# Reading a minibinder interface, one mutant at a time

The target is a zinc ribbon domain-containing protein from Methanomassiliicoccales.

Target sequence: MTVGYVRFFVCEKCGKRIELAWGMSYLYGWGNTELLERIDSGKYGRKAKEVRGSHQEALCHLEDHPFICRCGHIEDCKSLVMISNDLSKPEVYYSSEHMCPVCNKRMRPLKESDEIRCPGCGGEMEEDLKSMIIID

Starting minibinder: QLTLFEKSPLLSILVKFMRRLNNPPFEVYFEGGRRRYRITPEGFKKIIEIFADELDEEEKEMFEELYKYLFER

Here is the predicted structure of the unmutated complex.
């Protein structure tokens, strides 16, 4: 079971609407032993298993986050994230990589400072703040 | 500024509040196998007002920061 949120964006030029999702997985949040067992068994790949083995103190969770490609493709991705156990000095030990389904290049996480371009026409996207969605 | 690790617990608390309301100031629907809540700025404020007595001052401040993040960018 996950609790997430959705934000809406609308193209200023063509009116296209997209939805993007964020949220740490409630089920696979920190302290979840099933997630740790999955990582250690290799379900999330050899690299994740090795990083967990090297950082047994790491806080591990799944999260949804928008990713963006240089080609302009944007989509929500589900990632395994491992961070240092000292939240006053956070360090990311591992984060899932995601390949663009259009151009097959590595995508990067969307930042709050990023401007979003319309995938259909290249126009600027503006956030629609009239409402938001919580997914439970 | 709220981090993901601060936002997630607040959203969980908010869901618990929303589930307790008989006449909620938000829309509820089912899509993709999951319950969804459509929330407006006004609806968010009403929920926090209704349950204010269950929140301490720090929690109230965190919900105000969450409101700003969701609706005042």
């Amino acid at each position: 079971m996950t609790v997430g949120y959705v934000r809406f964006f609308v193209c200023e030029k063509c009116g296209k609407r997209i939805e993007l999702a964020w949220g740490m997985s409630y089920l696979y949040g920190w302290g979840n032993t099933e997630l740790l067992e999955r990582i250690d068994s290799g379900k999330y790949g050899r690299k994740a298993k090795e990083v967990r083995g090297s950082h047994q103190e790491a806080l591990c969770h799944l999260e949804d986050h928008p990713f963006i490609c240089r080609c302009g493709h944007i989509e929500d991705c589900k990632s395994l994230v491992m961070i240092s156990n000292d939240l006053s000095k956070p360090e990311v030990y591992y984060s899932s990589e995601h390949m663009c389904p259009v151009c097959n290049k590595r995508m990067r996480p969307l930042k709050e400072s990023d401007e979003i371009r319309c995938p259909g026409c290249g126009g600027e996207m503006e956030e629609d703040l009239k409402s938001m969605i919580i997914i439970d | 500024q709220l981090t993901l690790f601060e936002k997630s617990p607040l959203l969980s608390i908010l869901v618990k509040f929303m589930r307790r309301l008989n006449n909620p100031p938000f829309e509820v629907y089912f899509e993709g196998g999951r319950r969804r809540y459509r929330i407006t700025p006004e609806g968010f404020k009403k929920i926090i007002e209704i349950f204010a007595d269950e929140l301490d001052e720090e929690e109230k401040e965190m919900f105000e920061e969450l409101y700003k993040y969701l609706f005042e960018r």

All structures and outcomes here are computed predictions, not measurements.

## 1. L70A and F71L

In the binder's third helix, L70 rests on target M132, and F71 on S131 and M132. What do L70A and F71L do to predicted affinity?

They lower it sharply, and no reliable pose emerges. Shrinking both side chains probably leaves M132 poorly covered.

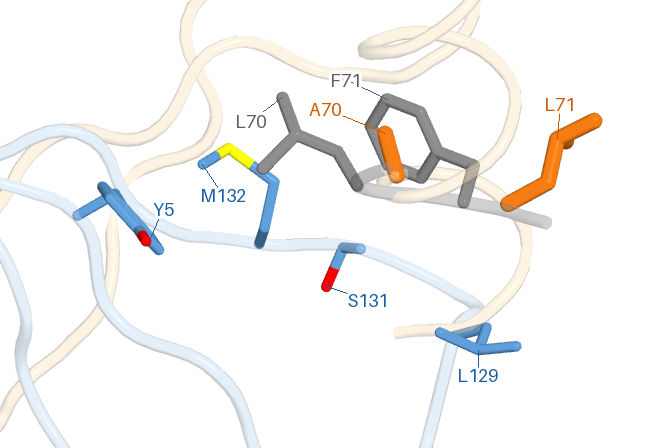
L70A and F71L overlaid on the earlier pose near target S131 and M132, with old side chains gray, new ones orange and target residues blue. Only one of the repeated predictions is pictured each time, with dashes for its possible hydrogen bonds; some don't hold up in repeat predictions, and the text doesn't count them.

## 2. R34S and R73M

Binder R34, in the second strand, hydrogen-bonds to target T2 and lies against I135. The binder's last residue, R73, forms salt bridges with target E112 and E127, close to the like-charged R7. Would you regret ordering R34S with R73M?

Probably, since predicted binding is far worse and the placement uncertain. Serine lacks arginine's reach and methionine its charge, so either could be responsible.

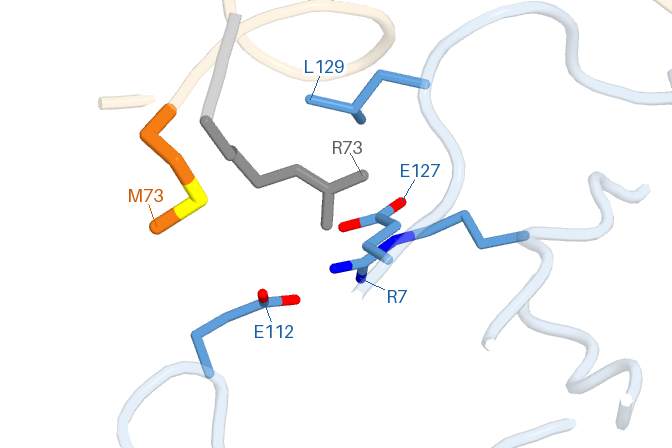
R73M overlaid on the earlier pose, with target R7, E112 and E127.

## 3. F5A and I39L

F5, in the binder's first helix, sits among target M24, W30, H61 and I83. Binder I39 pairs its backbone with target M132 and touches M132 and I134. Do F5A and I39L compromise recognition?

Yes, severely in the prediction, which finds no convincing pose. Losing the ring plausibly empties a hydrophobic pocket, though leucine's different branching may also matter.

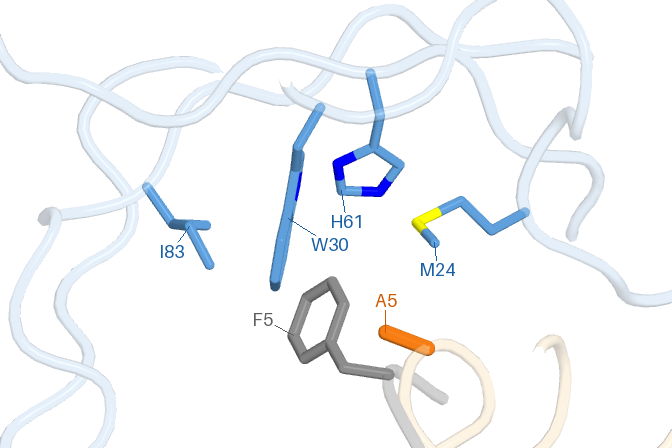
F5A overlaid on the earlier pose, with target M24, W30, H61 and I83.

## 4. L4P and F5M

Binder L4 leans on target M24, beside the pocket holding F5. Does a mutant with L4P and F5M gain or lose affinity?

It loses a great deal of predicted affinity and has no dependable pose. Proline may disturb the helix, and flexible methionine may be a poor substitute for a flat ring.

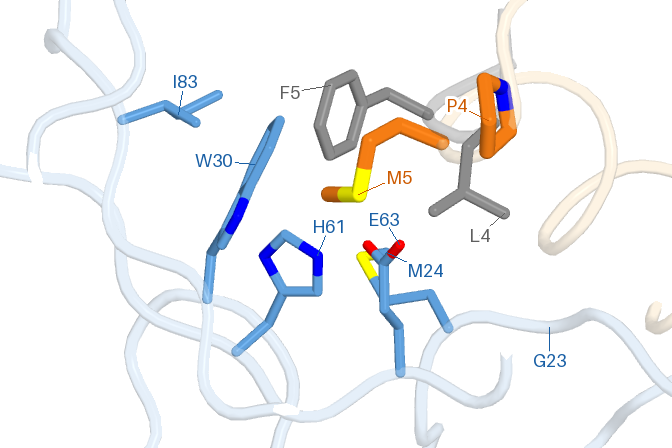
L4P and F5M overlaid on the earlier pose, near target M24, W30, H61 and I83.

## 5. K7R and P41A

Binder K7 lies against target Y5, while P41, in the second helix, only grazes target L129 and K130. Is it true that K7R with P41A leaves binding unaffected?

No, predicted binding drops steeply. The arginine merely brushes E127 and L129, and the alanine makes no lasting contact. Binder L14 also leaves target I134, and binder R38 leaves S131, suggesting a wider loosening.

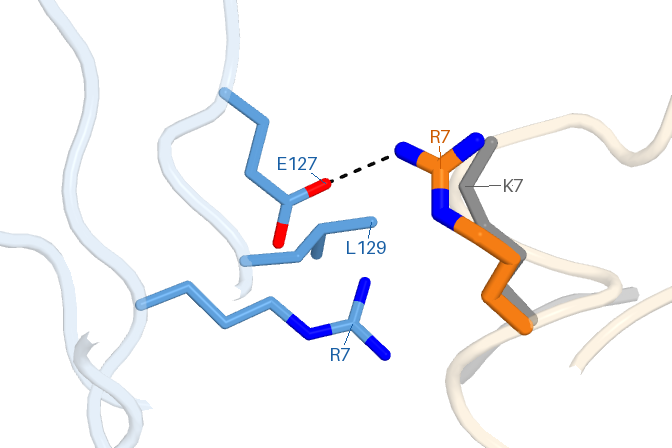
K7R near target R7, E127 and L129, with the old binder overlaid on the new pose.

## 6. L11Y and R34K

L11, in the binder's first helix, touches target Y5 and I134, and binder R34 hydrogen-bonds to T2. Should you expect L11Y with R34K to leave binding intact or change it?

Expect a large change for the worse. The tyrosine contacts target V3 and Y5 but misses I134, perhaps because it is too bulky. The lysine keeps I135, loses the bonds to T2 and sits near the target's positive K78.

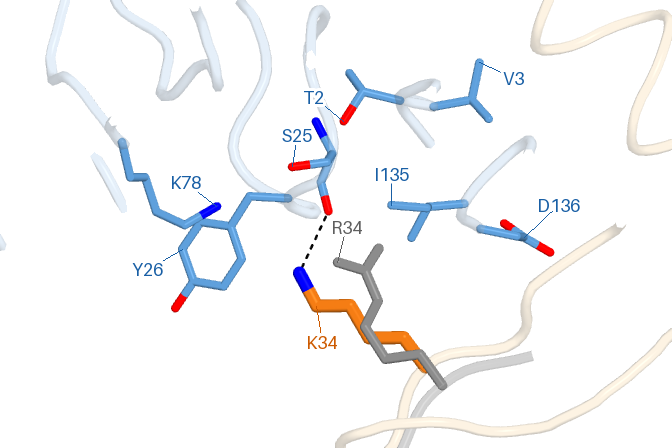
R34K with target T2, K78 and I135.

## 7. R35D

R35, in the binder's second strand, makes a backbone-to-backbone hydrogen bond with target D136. What does the charge reversal R35D do to affinity?

It leaves predicted affinity about the same. Aspartate keeps the bond, which needs no particular side chain. The starting sequence remains the best design so far.

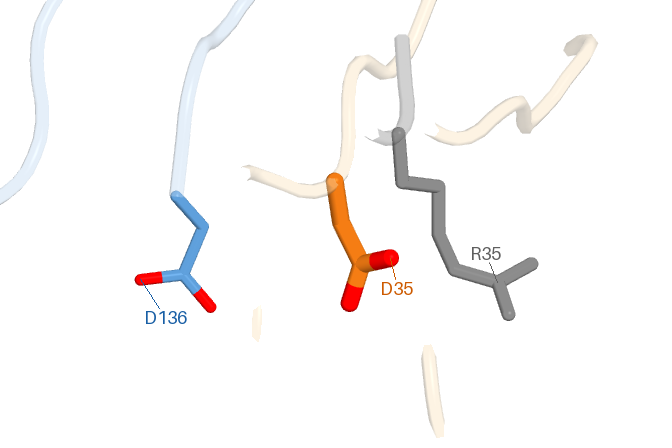
R35D beside target D136.

## 8. L11I and Y69R

Y69, in the binder's third helix, hydrogen-bonds to target Y5, R7 and E112, while binder L11 touches target Y5 and I134. Is L11I with Y69R an order you would regret?

Very likely: modelled binding is much poorer, with no trustworthy pose. Arginine could be repelled by target R7, and isoleucine, branched near the backbone, may fit less well than leucine.

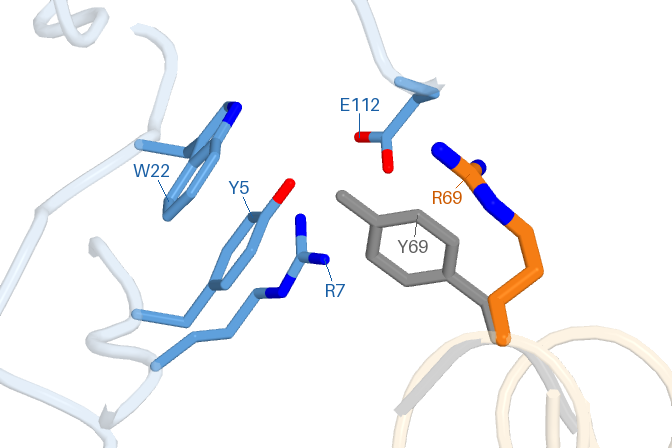
Y69R overlaid on the earlier pose, with target Y5, R7 and E112.

## 9. L11A

Here the binder's leucine between target Y5 and I134 changes alone. Does L11A compromise recognition?

Yes, predicted recognition suffers badly, and the binder cannot be placed with confidence. Alanine presumably leaves a gap where leucine links two target strands. Since nothing else changes, this is direct evidence that the position matters.

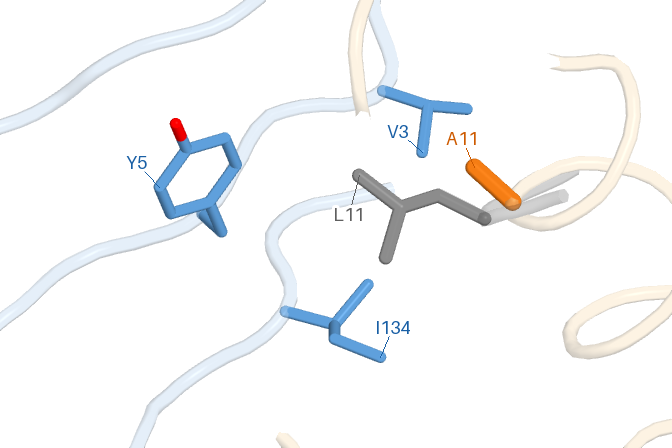
L11A overlaid on the earlier pose, with target V3, Y5 and I134.

## 10. F5Y and R38L

Binder F5 occupies the pocket at target W30. R38, in the binder's second strand, hydrogen-bonds to target S131 and touches I133. Does the mutant with F5Y and R38L gain or lose affinity?

It gains predicted affinity. The tyrosine keeps a ring against W30, H61 and I83, though it lets go of M24. The leucine meets target F8 and S131, probably trading a hydrogen bond for useful hydrophobic contact. Credit cannot be divided, and both replacements enter the best design so far.

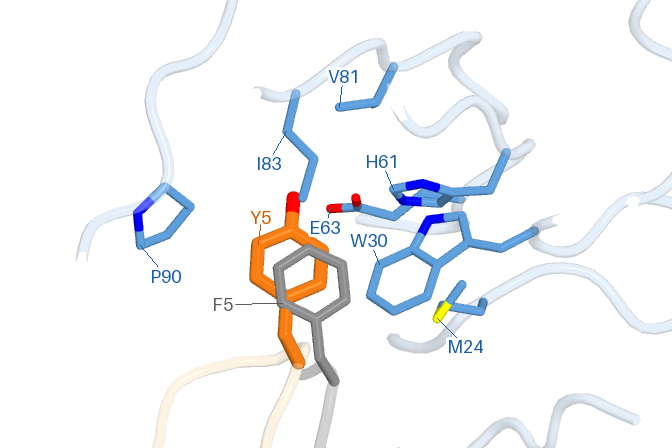
F5Y among target M24, W30, H61 and I83.

## 11. S8M and R35T

S8, in the binder's first helix, now only skims target M24, and binder R35 pairs its backbone with D136. Is it true that S8M with R35T leaves binding unaffected?

No, predicted binding rises. Methionine reaches target V3, G23, M24 and W30, and threonine keeps the backbone bond. Binder Y5 also gains a hydrogen bond to target E63. Filling hydrophobic space is a plausible cause, though S8M is not tested alone. Both replacements carry forward.

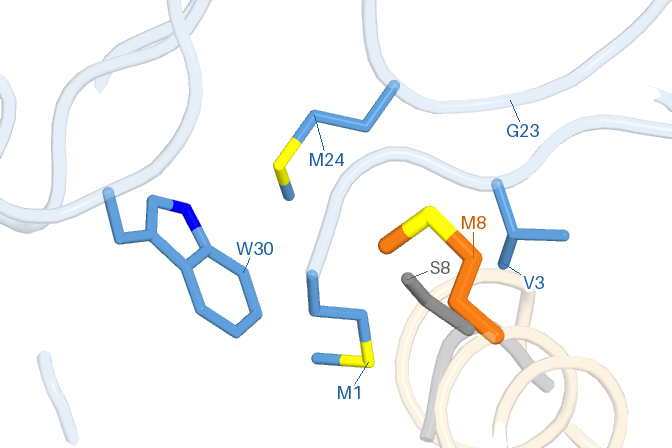
S8M with target V3, G23, M24 and W30.

## 12. T35L and F71I

Binder T35 holds the backbone bond to target D136, and F71 covers S131 and M132. Should T35L with F71I preserve binding or change it?

It changes predicted binding greatly, for the worse. Leucine retains the bond, but isoleucine touches only M132, and binder M8 slips off target W30. The lost ring is a reasonable suspect, though not an isolated one.

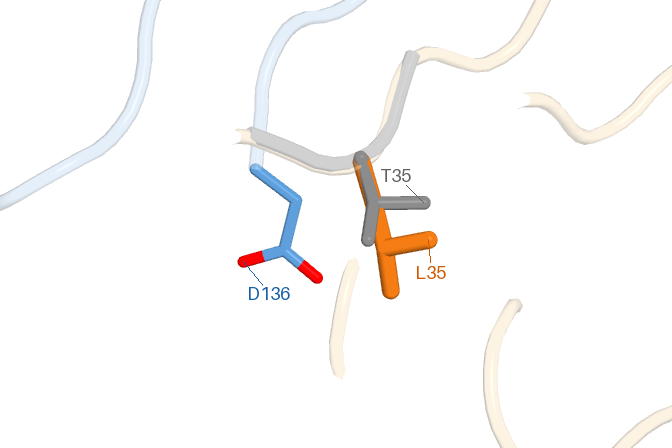
T35L beside target D136.

## 13. V15A

V15, in the binder's first helix, rests against target D136. What does V15A do to affinity?

It lowers predicted affinity. Alanine still touches D136, but binder M8 loses target W30, and binder K7 loses a hydrogen bond to target Y5. Valine's bulk may help position the helix.

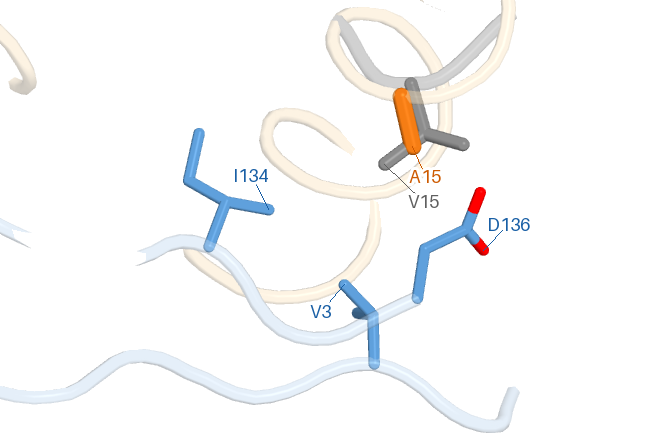
V15A with target V3, I134 and D136.

## 14. R19Y

Further along that helix, binder R19 forms a salt bridge with target D136. Would you regret ordering R19Y?

No, it improves predicted binding and joins the best design so far. Tyrosine hardly reaches D136, so its own contacts do not explain the gain. At the helix's other end, binder T3 picks up target L87 and S88, and binder Y5 settles against E63, which may reflect a small adjustment in seating.

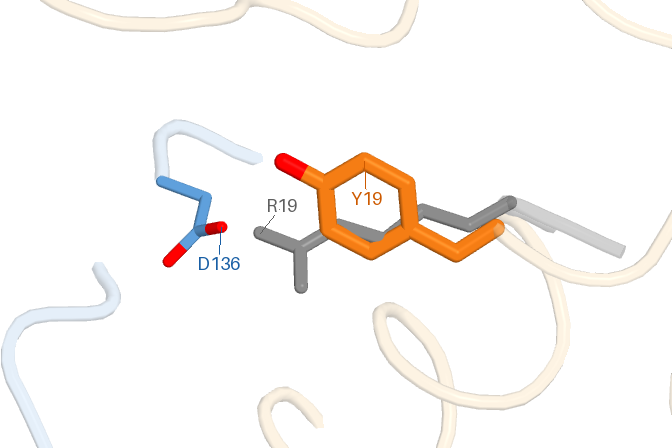
R19Y near target D136.

## 15. Y37A and L70R

Y37, in the binder's second strand, meets target I134 with both backbone and side chain, and binder L70 rests on M132. Do Y37A and L70R compromise recognition?

Yes, heavily, according to the prediction. Alanine keeps the backbone bond but gives up side-chain contact with I134. Arginine adds a salt bridge to E127 and hydrogen bonds to the D128 and S131 backbones, yet approaches the target's positive R7. These polar gains apparently cannot offset what the pair disturbs.

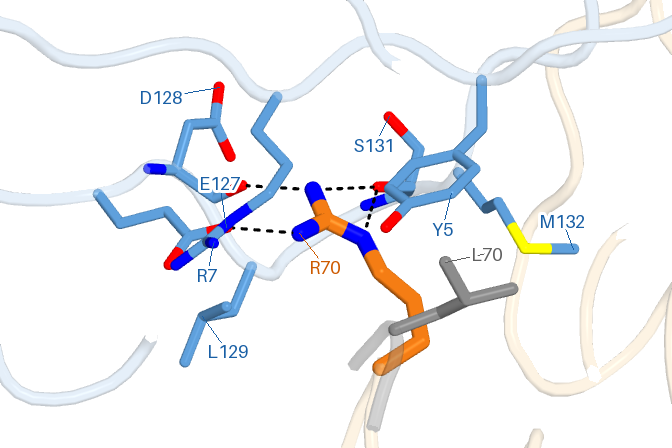
L70R with target R7, E127, D128, S131 and M132.

## 16. R36F

R36, in the binder's second strand, lies across target I133 and I135. Does the R36F mutant gain or lose affinity?

Neither; predicted affinity is essentially unchanged, and R36 stays. Phenylalanine covers the same isoleucines, suggesting that arginine's hydrocarbon stem already does the job.

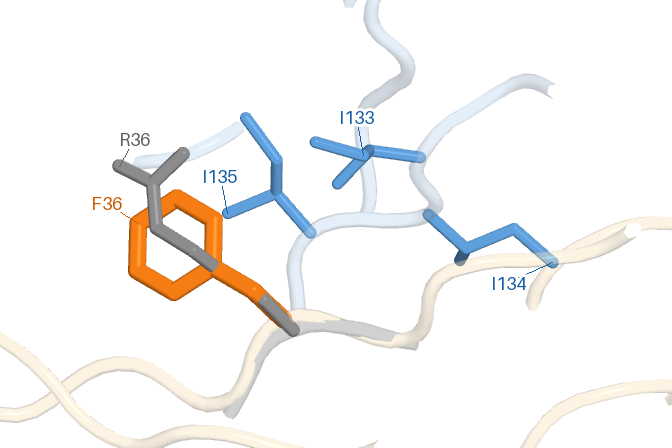
R36F with target I133, I134 and I135.

## 17. L38V and Y69L

Binder L38 contacts target F8 and S131, while Y69 lies against and hydrogen-bonds to target Y5, R7 and E112. Is it true that L38V with Y69L leaves binding unaffected?

No, predicted binding falls a long way. Valine no longer reaches F8, and leucine only grazes target Y5 and E112, without hydrogen bonds. Both side chains seem too short, and neither can be singled out.

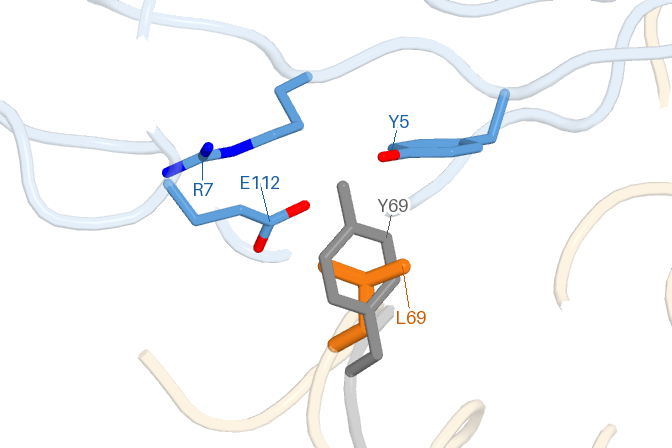
Y69L with target Y5, R7 and E112.

## 18. M18E and L70R

M18, in the binder's first helix, lightly touches target I134, and binder L70 sits on M132. Should you expect M18E with L70R to preserve binding or change it?

Expect it to become much worse. The pose shifts, glutamate finds no stable partner, and binder T3 leaves target L87 and S88. Arginine again bridges to E127 without rescuing the mutant. Charge may be unwelcome at either hydrophobic position.

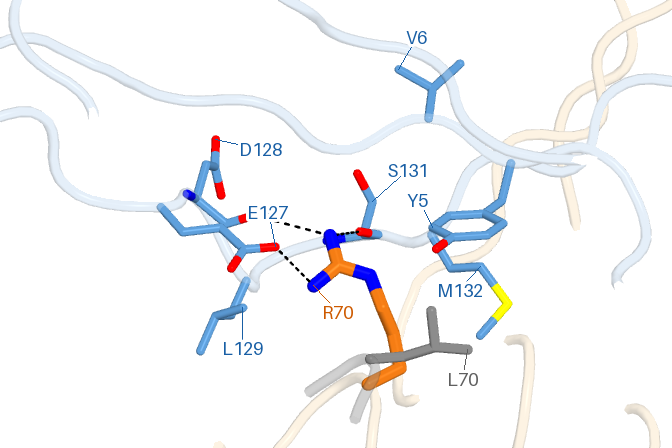
L70R with target E127, D128, L129, S131 and M132.

## What this target wants

The best design overall carries F5Y, S8M, R19Y, R35T and R38L. It has a confidently modelled interface and far better predicted binding than the start.

Final sequence: QLTLYEKMPLLSILVKFMYRLNNPPFEVYFEGGRTRYLITPEGFKKIIEIFADELDEEEKEMFEELYKYLFER

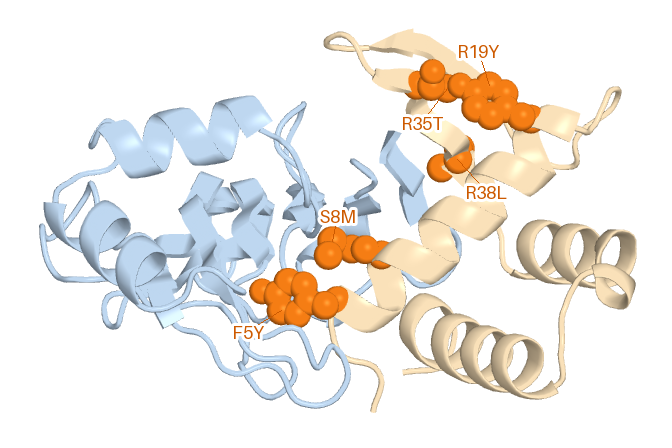
The final complex, with the target pale blue, the binder pale orange and side chains that differ from the start as orange spheres.

In the binder's first helix, the predictions favor an aromatic ring at position 5 against target W30, H61 and I83, and a long hydrophobic side chain at 8 against M24 and W30. They favor leucine at 11, between target Y5 and I134, and valine over alanine at 15. At 19, tyrosine does better than a salt-bridging arginine.

Along the binder's second strand, they favor backbone pairing of positions 35, 37 and 39 with target D136, I134 and M132. Positions 35 and 36 allow some variety, while the best design keeps arginine at 34 for target T2, tyrosine at 37 for I134 and leucine at 38 for F8.

At the binder's C-terminal end, they favor Y69 for its hydrogen bonds, L70 and F71 over target M132, and R73 beside E112 and E127. Many of these preferences come from paired replacements, so they are tentative individually. The predictions argue against shrinking the hydrophobic anchors, removing the contacting rings, or giving up hydrophobic positions for new charges.